Nanobody design against ribosomal protein bS16

Target, bacterial small ribosomal subunit protein bS16: MVVIRLARGGAKNRPFYNIVVTDSRNRRDGRFIERVGFYNPVAAEGSERIRLNSDRLAYWTGVGAQVSDAVAKLLKQQAA

Starting nanobody, numbered sequentially along the chain: EVQLVESGGGLVQAGGSLRLSCVASGIDVKKAFLAWYRQPPGNERDWVATIYSSTTVYADSVKGRFTVSRDNAKNTLYLQMNSLEPEDTATYYCWDILDRIWGQGTLVTVSS

Co-folded model of the target and the binder:
Amino acid sequence: MVVIRLARGGAKNRPFYNIVVTDSRNRRDGRFIERVGFYNPVAAEGSERIRLNSDRLAYWTGVGAQVSDAVAKLLKQQAA
Amino acid sequence: EVQLVESGGGLVQAGGSLRLSCVASGIDVKKAFLAWYRQPPGNERDWVATIYSSTTVYADSVKGRFTVSRDNAKNTLYLQMNSLEPEDTATYYCWDILDRIWGQGTLVTVSS
Repeated sequence: MVVIRLARGGAKNRPFYNIVVTDSRNRRDGRFIERVGFYNPVAAEGSERIRLNSDRLAYWTGVGAQVSDAVAKLLKQQAA
Repeated sequence: EVQLVESGGGLVQAGGSLRLSCVASGIDVKKAFLAWYRQPPGNERDWVATIYSSTTVYADSVKGRFTVSRDNAKNTLYLQMNSLEPEDTATYYCWDILDRIWGQGTLVTVSS
């Protein structure tokens, strides 16, 4: 099953998340089909906190990828 | 609560055109992550198109014939279907991807 989820990157005390398309059986961070954005919860002022590749998100969801609850929450916050 | 109500389906001859509507409540269509799906008789639902932000993506089978648009004042998503073929016969559904809500569907029948 193909899922769009957050994949932890960054350092131990400086979390950074890639928004990735992956097979749901791949539980390891860093293994994915495609990166479709990022979320940096500790972004410095003036730096991008979130970036979304809208056309890739639209494509993958259209072909059946499921959006994880974490990504769905994030996308709803950006729409507001 | 999020609700989606499709309308505009009907009987149309091959080569014809039809415009479907999906009226939304509980969400803002301008910012929503929405899709059109269709279910041919006796078959599984097939993806038709997705719209998110300013981006629209289409399935290969409908590209160039179908167009998705929004009317933000009416909070409505549209599917303009041109050059219709009998294979386009299906119940068409509006889908809210993030809230996981389906509309009730509207039947389109394309006769030869």

All structures and outcomes here come from computation, and no affinity has been measured.

The first candidate is F33→S/T50→V/Y52→F/T55→H. In the starting design, which is the initial reference, F33 lies against target L57, A58, T61 and L75. T50 meets target A58, Y52 meets target L52 and S54, and T55 meets target S54 and D55. Scoring places the predicted complex far below the reference, and no reliable pose emerges. Trading a broadly buried phenyl ring for a small polar serine is a plausible cause, though the changes cannot be separated.

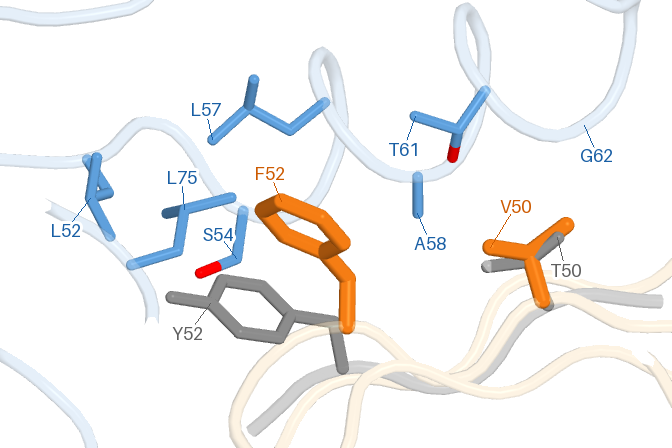
Y52→F and T50→V near target L52, S54, L57 and A58, with old side chains gray, new ones orange and target residues blue. Only one of the repeated predictions is pictured each time, with dashes for its possible hydrogen bonds; the text goes by what most predictions agree on, which may be fewer bonds.

Next is Y52→L/L98→F/D99→P/R100→K. Besides Y52, this alters a stretch of CDR3 where L98 rests on target A72, L75 and K76, D99 forms a salt bridge with target K76, and R100 pairs with target D69 while hydrogen bonding to the backbone of target V67. This binder is predicted to underperform the reference badly, and its placement is uncertain. Proline removes a charge and constrains the loop, while lysine may be unable to serve both of arginine's partners.

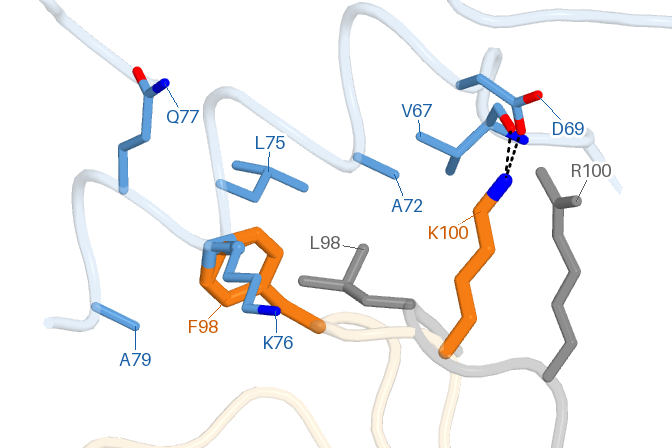
L98→F and R100→K beside target V67, D69, A72, L75 and K76.

K31→T/S53→R changes a CDR1 lysine that touches target A79 and hydrogen bonds to its backbone, and a CDR2 serine that grazes target S54. The variant is expected to bind better and becomes the reference. T31 still touches target A79 but lacks the hydrogen bond, R53 brushes target L52, S54 and Q78, and framework W47 loses contact with target V63. Arginine's reach may help, but these contacts do not clearly explain the gain.

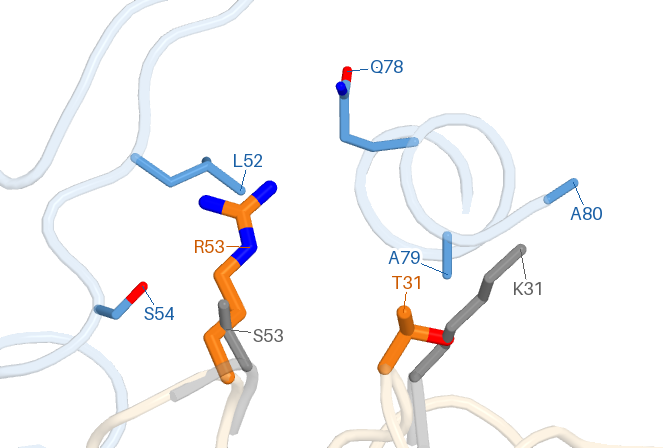
S53→R and K31→T with target L52, S54, Q78 and A79.

R53→G/R100→Y replaces the lightly engaged CDR2 arginine and the CDR3 arginine that holds target V67 and D69. The computed verdict is a loss. G53 has no lasting contact, and Y100 only skims target Q66 and V67. Binder Y37 and Y52 gain hydrogen bonds to the target backbone and W47 regains target V63, but these apparently cannot make up for the arginines, one of which supplied a salt bridge.

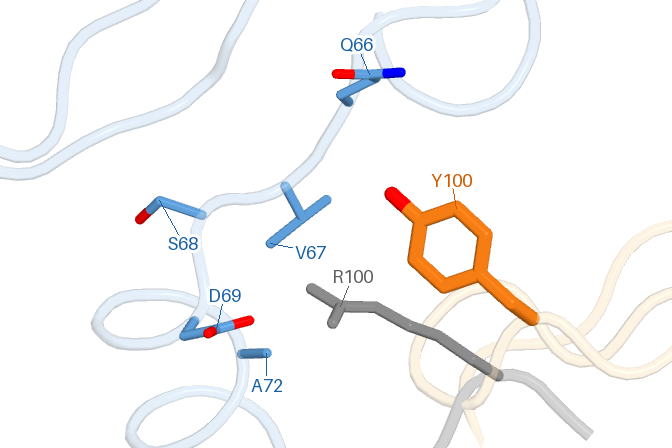
R100→Y near target Q66, V67 and D69.

T31→Y/R53→G/V57→N/R100→Y repeats those two changes and also alters T31, on target A79, and V57, on target A58. In simulations it binds far less favorably than the reference, with no dependable pose. The previous candidate kept a pose, so the bulky tyrosine at 31, the polar asparagine at 57 or both probably add to the damage.

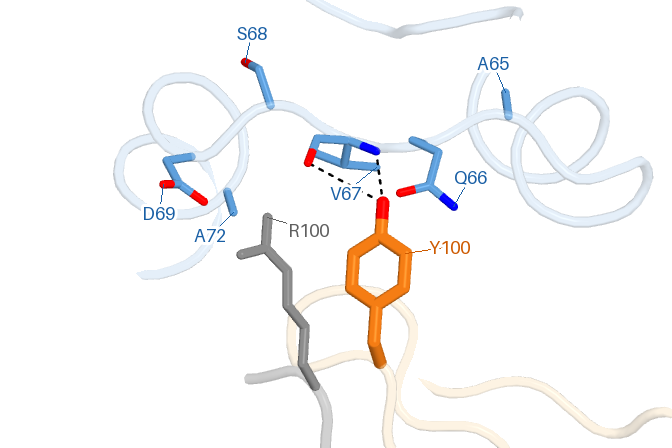
R100→Y with target A65, Q66, V67 and D69.

In T31→R/Y52→N, the outgoing residues touch target A79 and S54, respectively. Predicted binding is worse. R31 keeps its neighbor, N52 hydrogen bonds to the backbone of target S54, binder Y37 bonds to the backbone of target T61 and G62, and L98 reaches target V67. However, F33 leaves target A58 and T61, and T55 leaves target D55. The lost packing seems to matter more than the added hydrogen bonds.

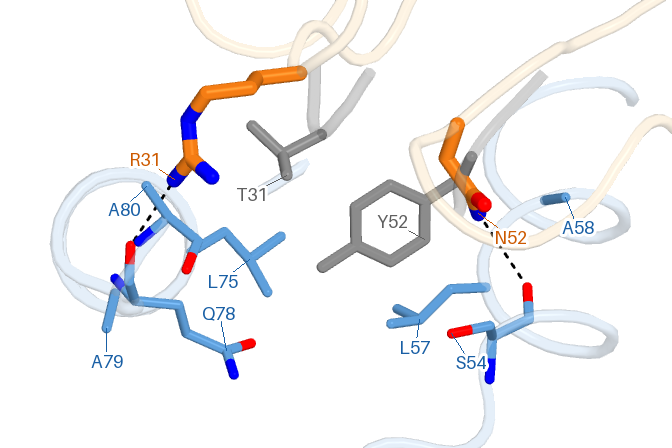
Y52→N and T31→R near target S54, L57, A58 and A79.

D28→S/Y52→F/S54→E/V57→L alters binder D28 and S54, neither steadily in contact, along with Y52 on target S54 and V57 on target A58. Scoring puts the modelled complex above the reference, and all four changes carry forward. S28 stays clear of the target, F52 remains against target S54 and E54 grazes it. Binder L57 spans target A58 and Y59, while F33 loses target L75. The longer leucine may cover this helix better, though it cannot be credited alone. Y52→F, also part of the first candidate, is evidently tolerable in this setting.

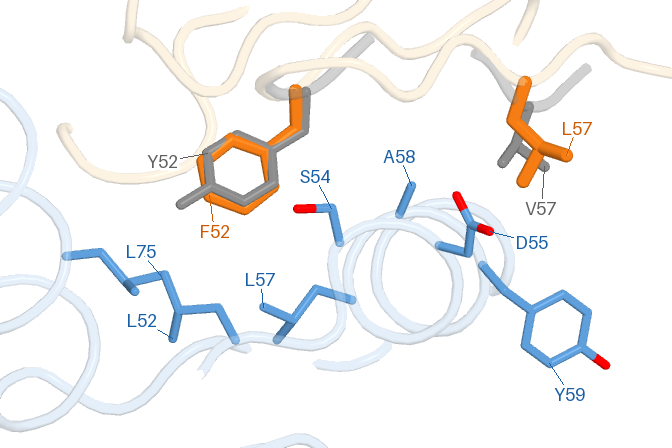
Y52→F and V57→L beside target S54, D55, A58 and Y59.

E54→D/D99→G shortens a side chain that scarcely meets target S54 and removes the salt bridge partner of target K76. The binder is predicted to perform far below the reference, without a credible pose. Position 99 is the likelier cause, since glycine both gives up the charge pair and may loosen CDR3.

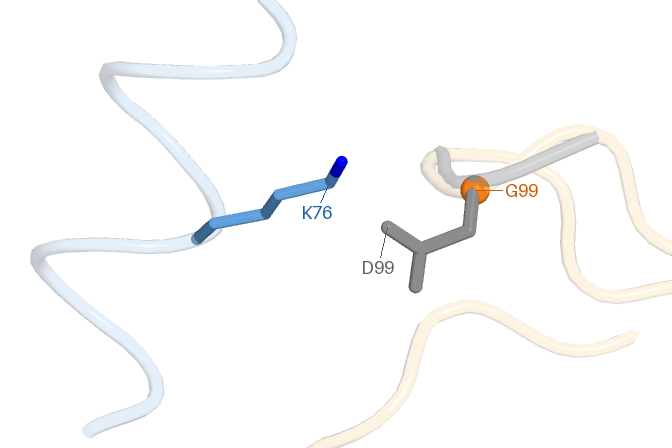
D99→G next to target K76.

T31→M/R100→N changes the contact with target A79 and the arginine holding target V67 and D69. The variant is expected to be much less able to bind, and the model cannot place it reliably. Asparagine is neutral and much shorter than arginine, so it probably cannot keep either link. Methionine's share is unknown.

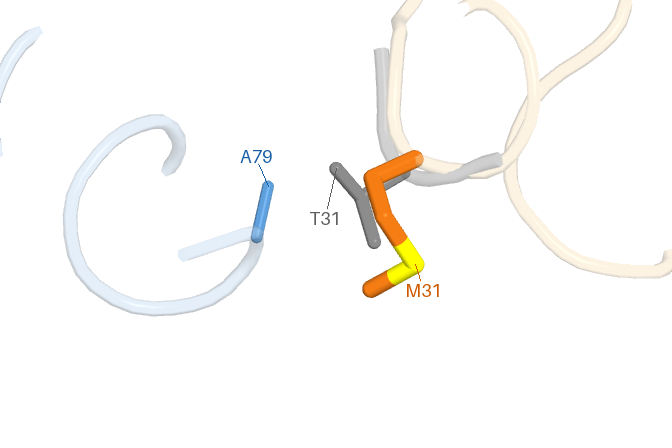
T31→M next to target A79.

K30→R/I97→T alters a CDR1 lysine with no steady contact and a CDR3 isoleucine against target T61. The computed verdict is a gain, and this candidate becomes the reference. R30 stays off the target and T97 still meets target T61. A smaller, more polar side chain may suit that threonine neighbor, but the unchanged contacts leave the gain unexplained.

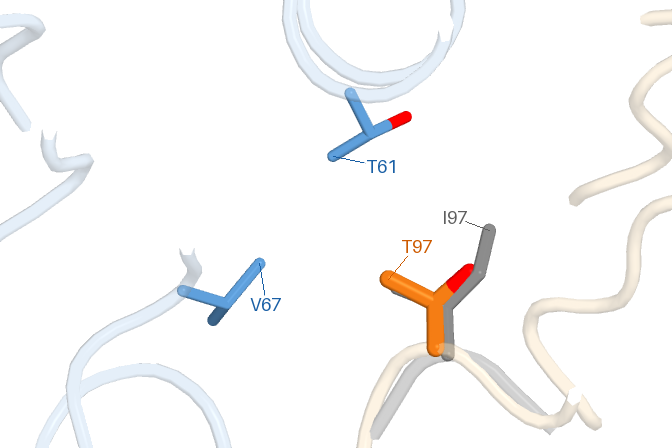
I97→T with target T61 and V67.

F52→S/D99→A removes the ring lying on target S54 and the acid paired with target K76. Simulated binding is far less favorable than for the reference, and no trustworthy pose results. Both new side chains are small, so lost packing and a lost charge pair could each contribute.

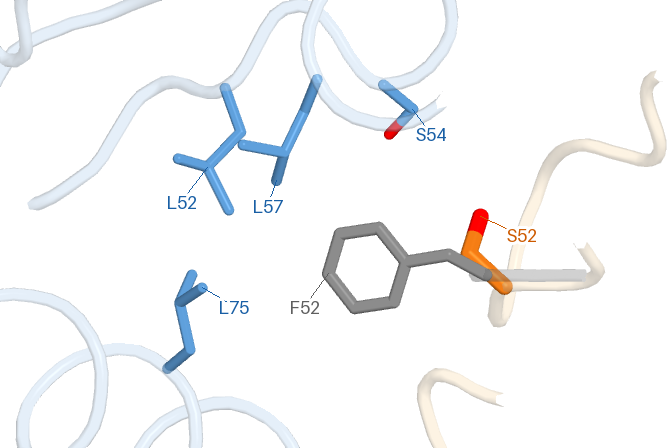
F52→S near target L52, S54, L57 and L75.

F33→V/F52→S/R53→H/L57→M changes much of the face that meets one target helix and the strand before it. In the current reference, F33 covers target L57, A58 and T61, and F52 touches target S54. R53 rests on target L52 and S54 and hydrogen bonds to the latter, while binder L57 covers target A58 and Y59. Predicted binding is much worse, with the pose unresolved. Removing both aromatic rings probably leaves too little surface against the helix.

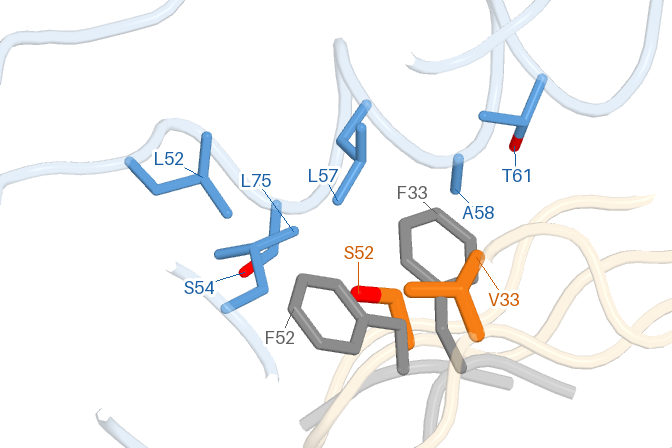
F33→V and F52→S with target S54, L57, A58 and T61.

R53→K/L98→I makes conservative swaps at the arginine on target L52 and S54 and the leucine on target A72, L75 and K76. Scoring places its predicted binding below the reference. K53 keeps only packing against target S54, and I98 loses target A72. New hydrogen bonds from T31 and T55, and renewed contact between F33 and target L75, do not compensate. Side-chain shape appears to matter even when charge and hydrophobicity are preserved.

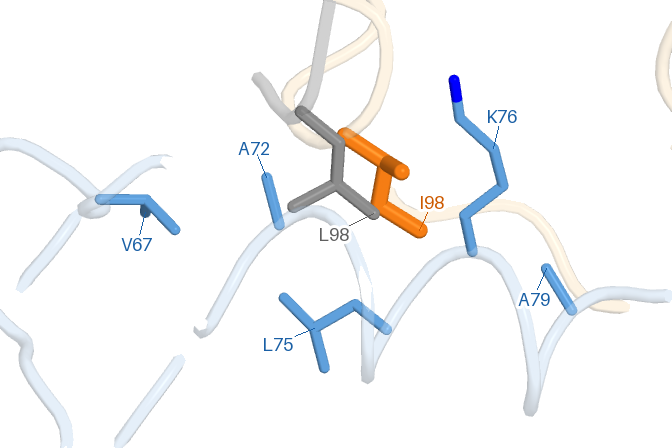
L98→I beside target A72, L75 and K76.

T55→H/D99→Y replaces the partner of target K76 and a threonine that now touches target S54 and D55, hydrogen bonding to both the backbone and side chain of the latter. The binder is predicted to fall well short of the reference. H55 and Y99 keep the same neighbors and F52 gains target L57, but the hydrogen bonds and salt bridge disappear. Mere contact seems a poor substitute for matched polar groups.

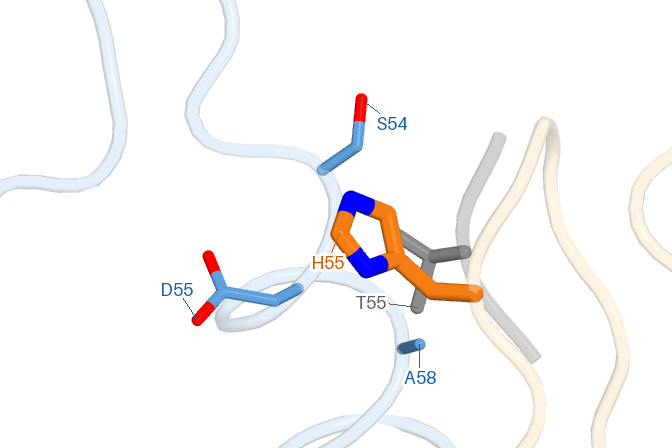
T55→H with target S54, D55 and A58.

F33→L/R53→K changes the ring on target L57, A58 and T61 and the arginine on target L52 and S54. The variant is expected to be far less able to bind. L33 retains only target T61 and K53 only packing with target S54, although F52 gains target L57 and L98 gains target V67. R53→K also appeared in a milder loss, which suggests that leucine is a poor replacement for the broad ring at 33.

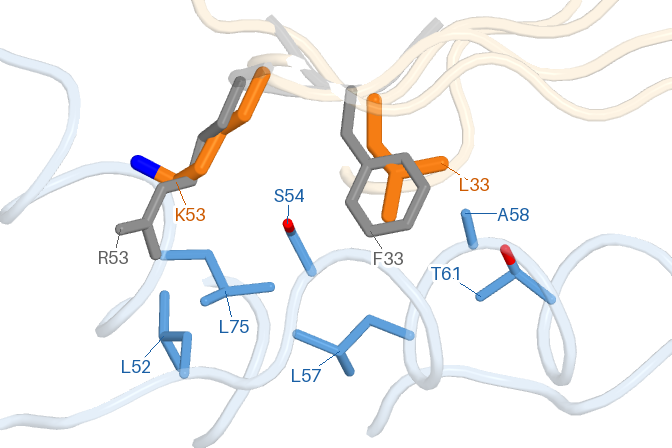
F33→L and R53→K near target L52, S54, L57, A58 and T61.

E54→D/L98→V shortens the glutamate grazing target S54 and the leucine on target A72, L75 and K76. The computed verdict is a loss. D54 drops out of contact, while V98 keeps all of leucine's neighbors. T31 gains a hydrogen bond to the backbone of target A79, but R53 loses its bond to target S54. That loss or a looser fit by valine may be responsible.

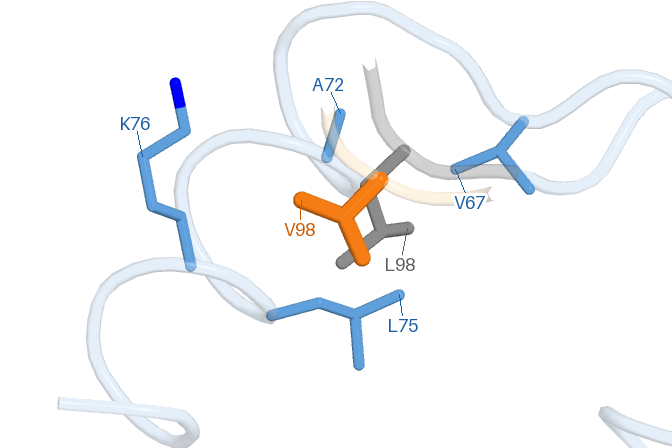
L98→V with target V67, A72, L75 and K76.

R53→L/T55→Q/L57→V/L98→V alters the residues hydrogen bonded to target S54 and D55, plus the leucines on target A58 and Y59 and on target A72, L75 and K76. In simulations it binds far less favorably than the reference. L53 and Q55 touch the target without hydrogen bonding, and V98 loses target A72. Binder V57 adds target D55, and T31, F33 and F52 also gain contacts. The missing CDR2 hydrogen bonds are a likely part of the cost.

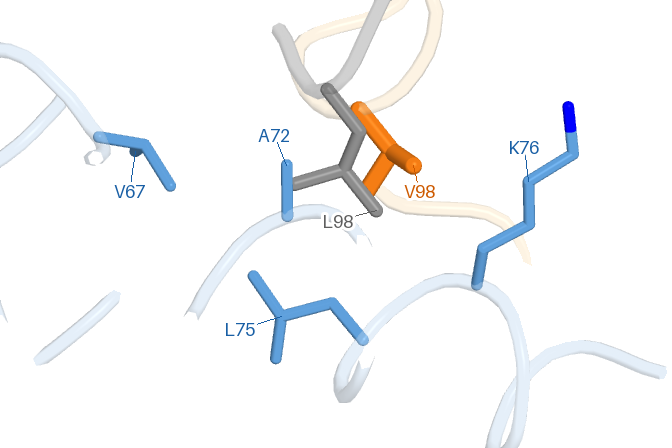
L98→V near target A72, L75 and K76.

F52→L/R100→L replaces the ring on target S54 and the arginine linked to target V67 and D69. Predicted binding is much worse. L52 of the binder touches target S54 and L57, but L100 makes no lasting contact. R53 also lets go of target S54, and T55 loses its bond to the backbone of target D55. Leucine cannot supply arginine's polar links, and the smaller residue at 52 may unsettle CDR2.

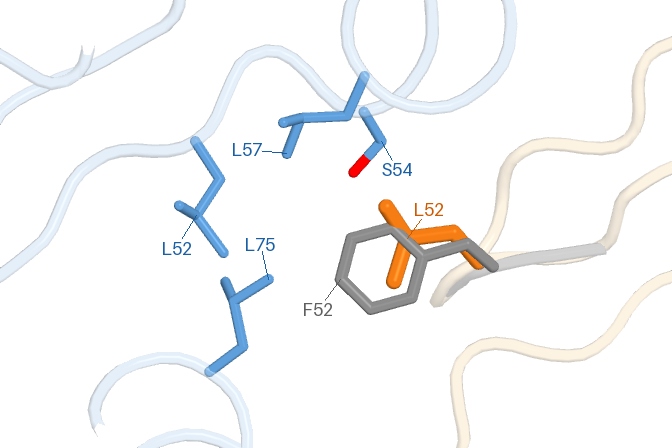
F52→L beside target L52, S54, L57 and L75.

F33→Y/T55→I/L57→F/T97→V changes the ring on target L57, A58 and T61, the threonine bonded to target D55, the leucine on target A58 and Y59, and the threonine on target T61. Scoring puts the modelled complex far below the reference. Y33 hydrogen bonds to target T61 and the backbone of target L57 and A58, and F57 and V97 keep their neighbors. However, I55 loses target D55, T50 loses target A58, and R53 no longer packs against target L52 or S54. The added bulk may displace CDR2, and isoleucine has no hydroxyl to offer the aspartate.

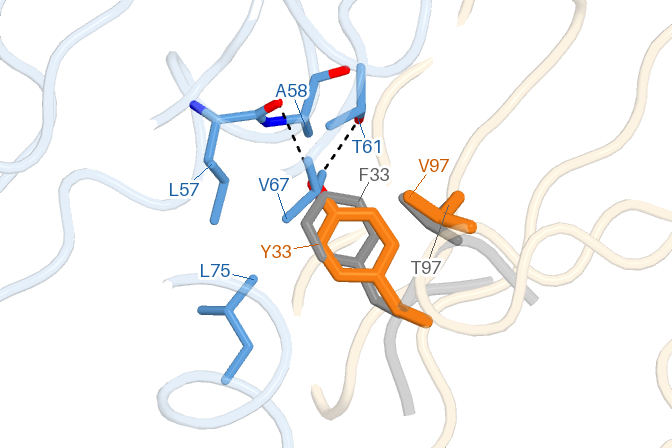
F33→Y and T97→V with target L57, A58, T61 and L75.

The best design overall is the reference reached with K30→R/I97→T, which differs from the start by D28→S/K30→R/K31→T/Y52→F/S53→R/S54→E/V57→L/I97→T. It is predicted to bind far better than the starting nanobody, with a confidently modelled interface.

Final sequence: EVQLVESGGGLVQAGGSLRLSCVASGISVRTAFLAWYRQPPGNERDWVATIFRETTLYADSVKGRFTVSRDNAKNTLYLQMNSLEPEDTATYYCWDTLDRIWGQGTLVTVSS

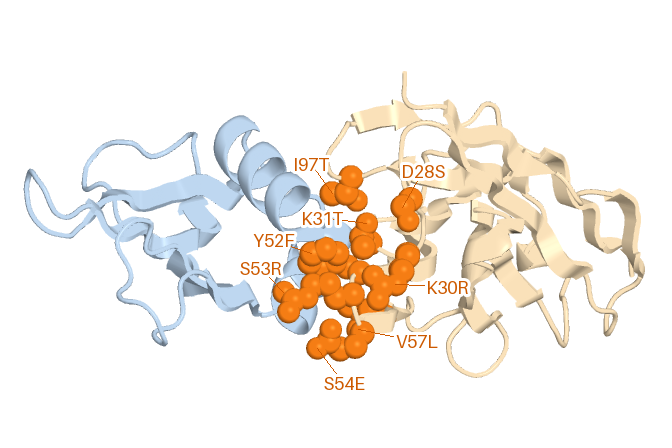
The final complex, with the target pale blue, the binder pale orange and side chains that differ from the start as orange spheres.

Against bS16, the predictions favor a binder that covers the helical face from target S54 to G62 and secures it with specific polar links. F33 supplies a broad ring over target L57, A58 and T61, supported by an aromatic residue at binder position 52 and leucine at binder position 57. W47, T50 and T97 complete this face, and T31 touches target A79. At the start of the helix, the preferred residues are a long arginine at binder position 53 for target L52 and S54, and a small hydroxyl-bearing threonine at binder position 55 for target D55. In CDR3, the predictions favor leucine at 98 against target A72, L75 and K76, an acid at 99 for target K76, and arginine at 100 for target D69 and the V67 backbone.

They disfavor shrinking the rings at binder positions 33 and 52, replacing T55 or either contacting arginine, neutralizing D99, and putting a beta-branched residue at 98. Extra hydrogen bonds elsewhere repeatedly fail to offset such changes. Because every candidate combines several changes, these preferences are inferred from recurring patterns rather than isolated effects.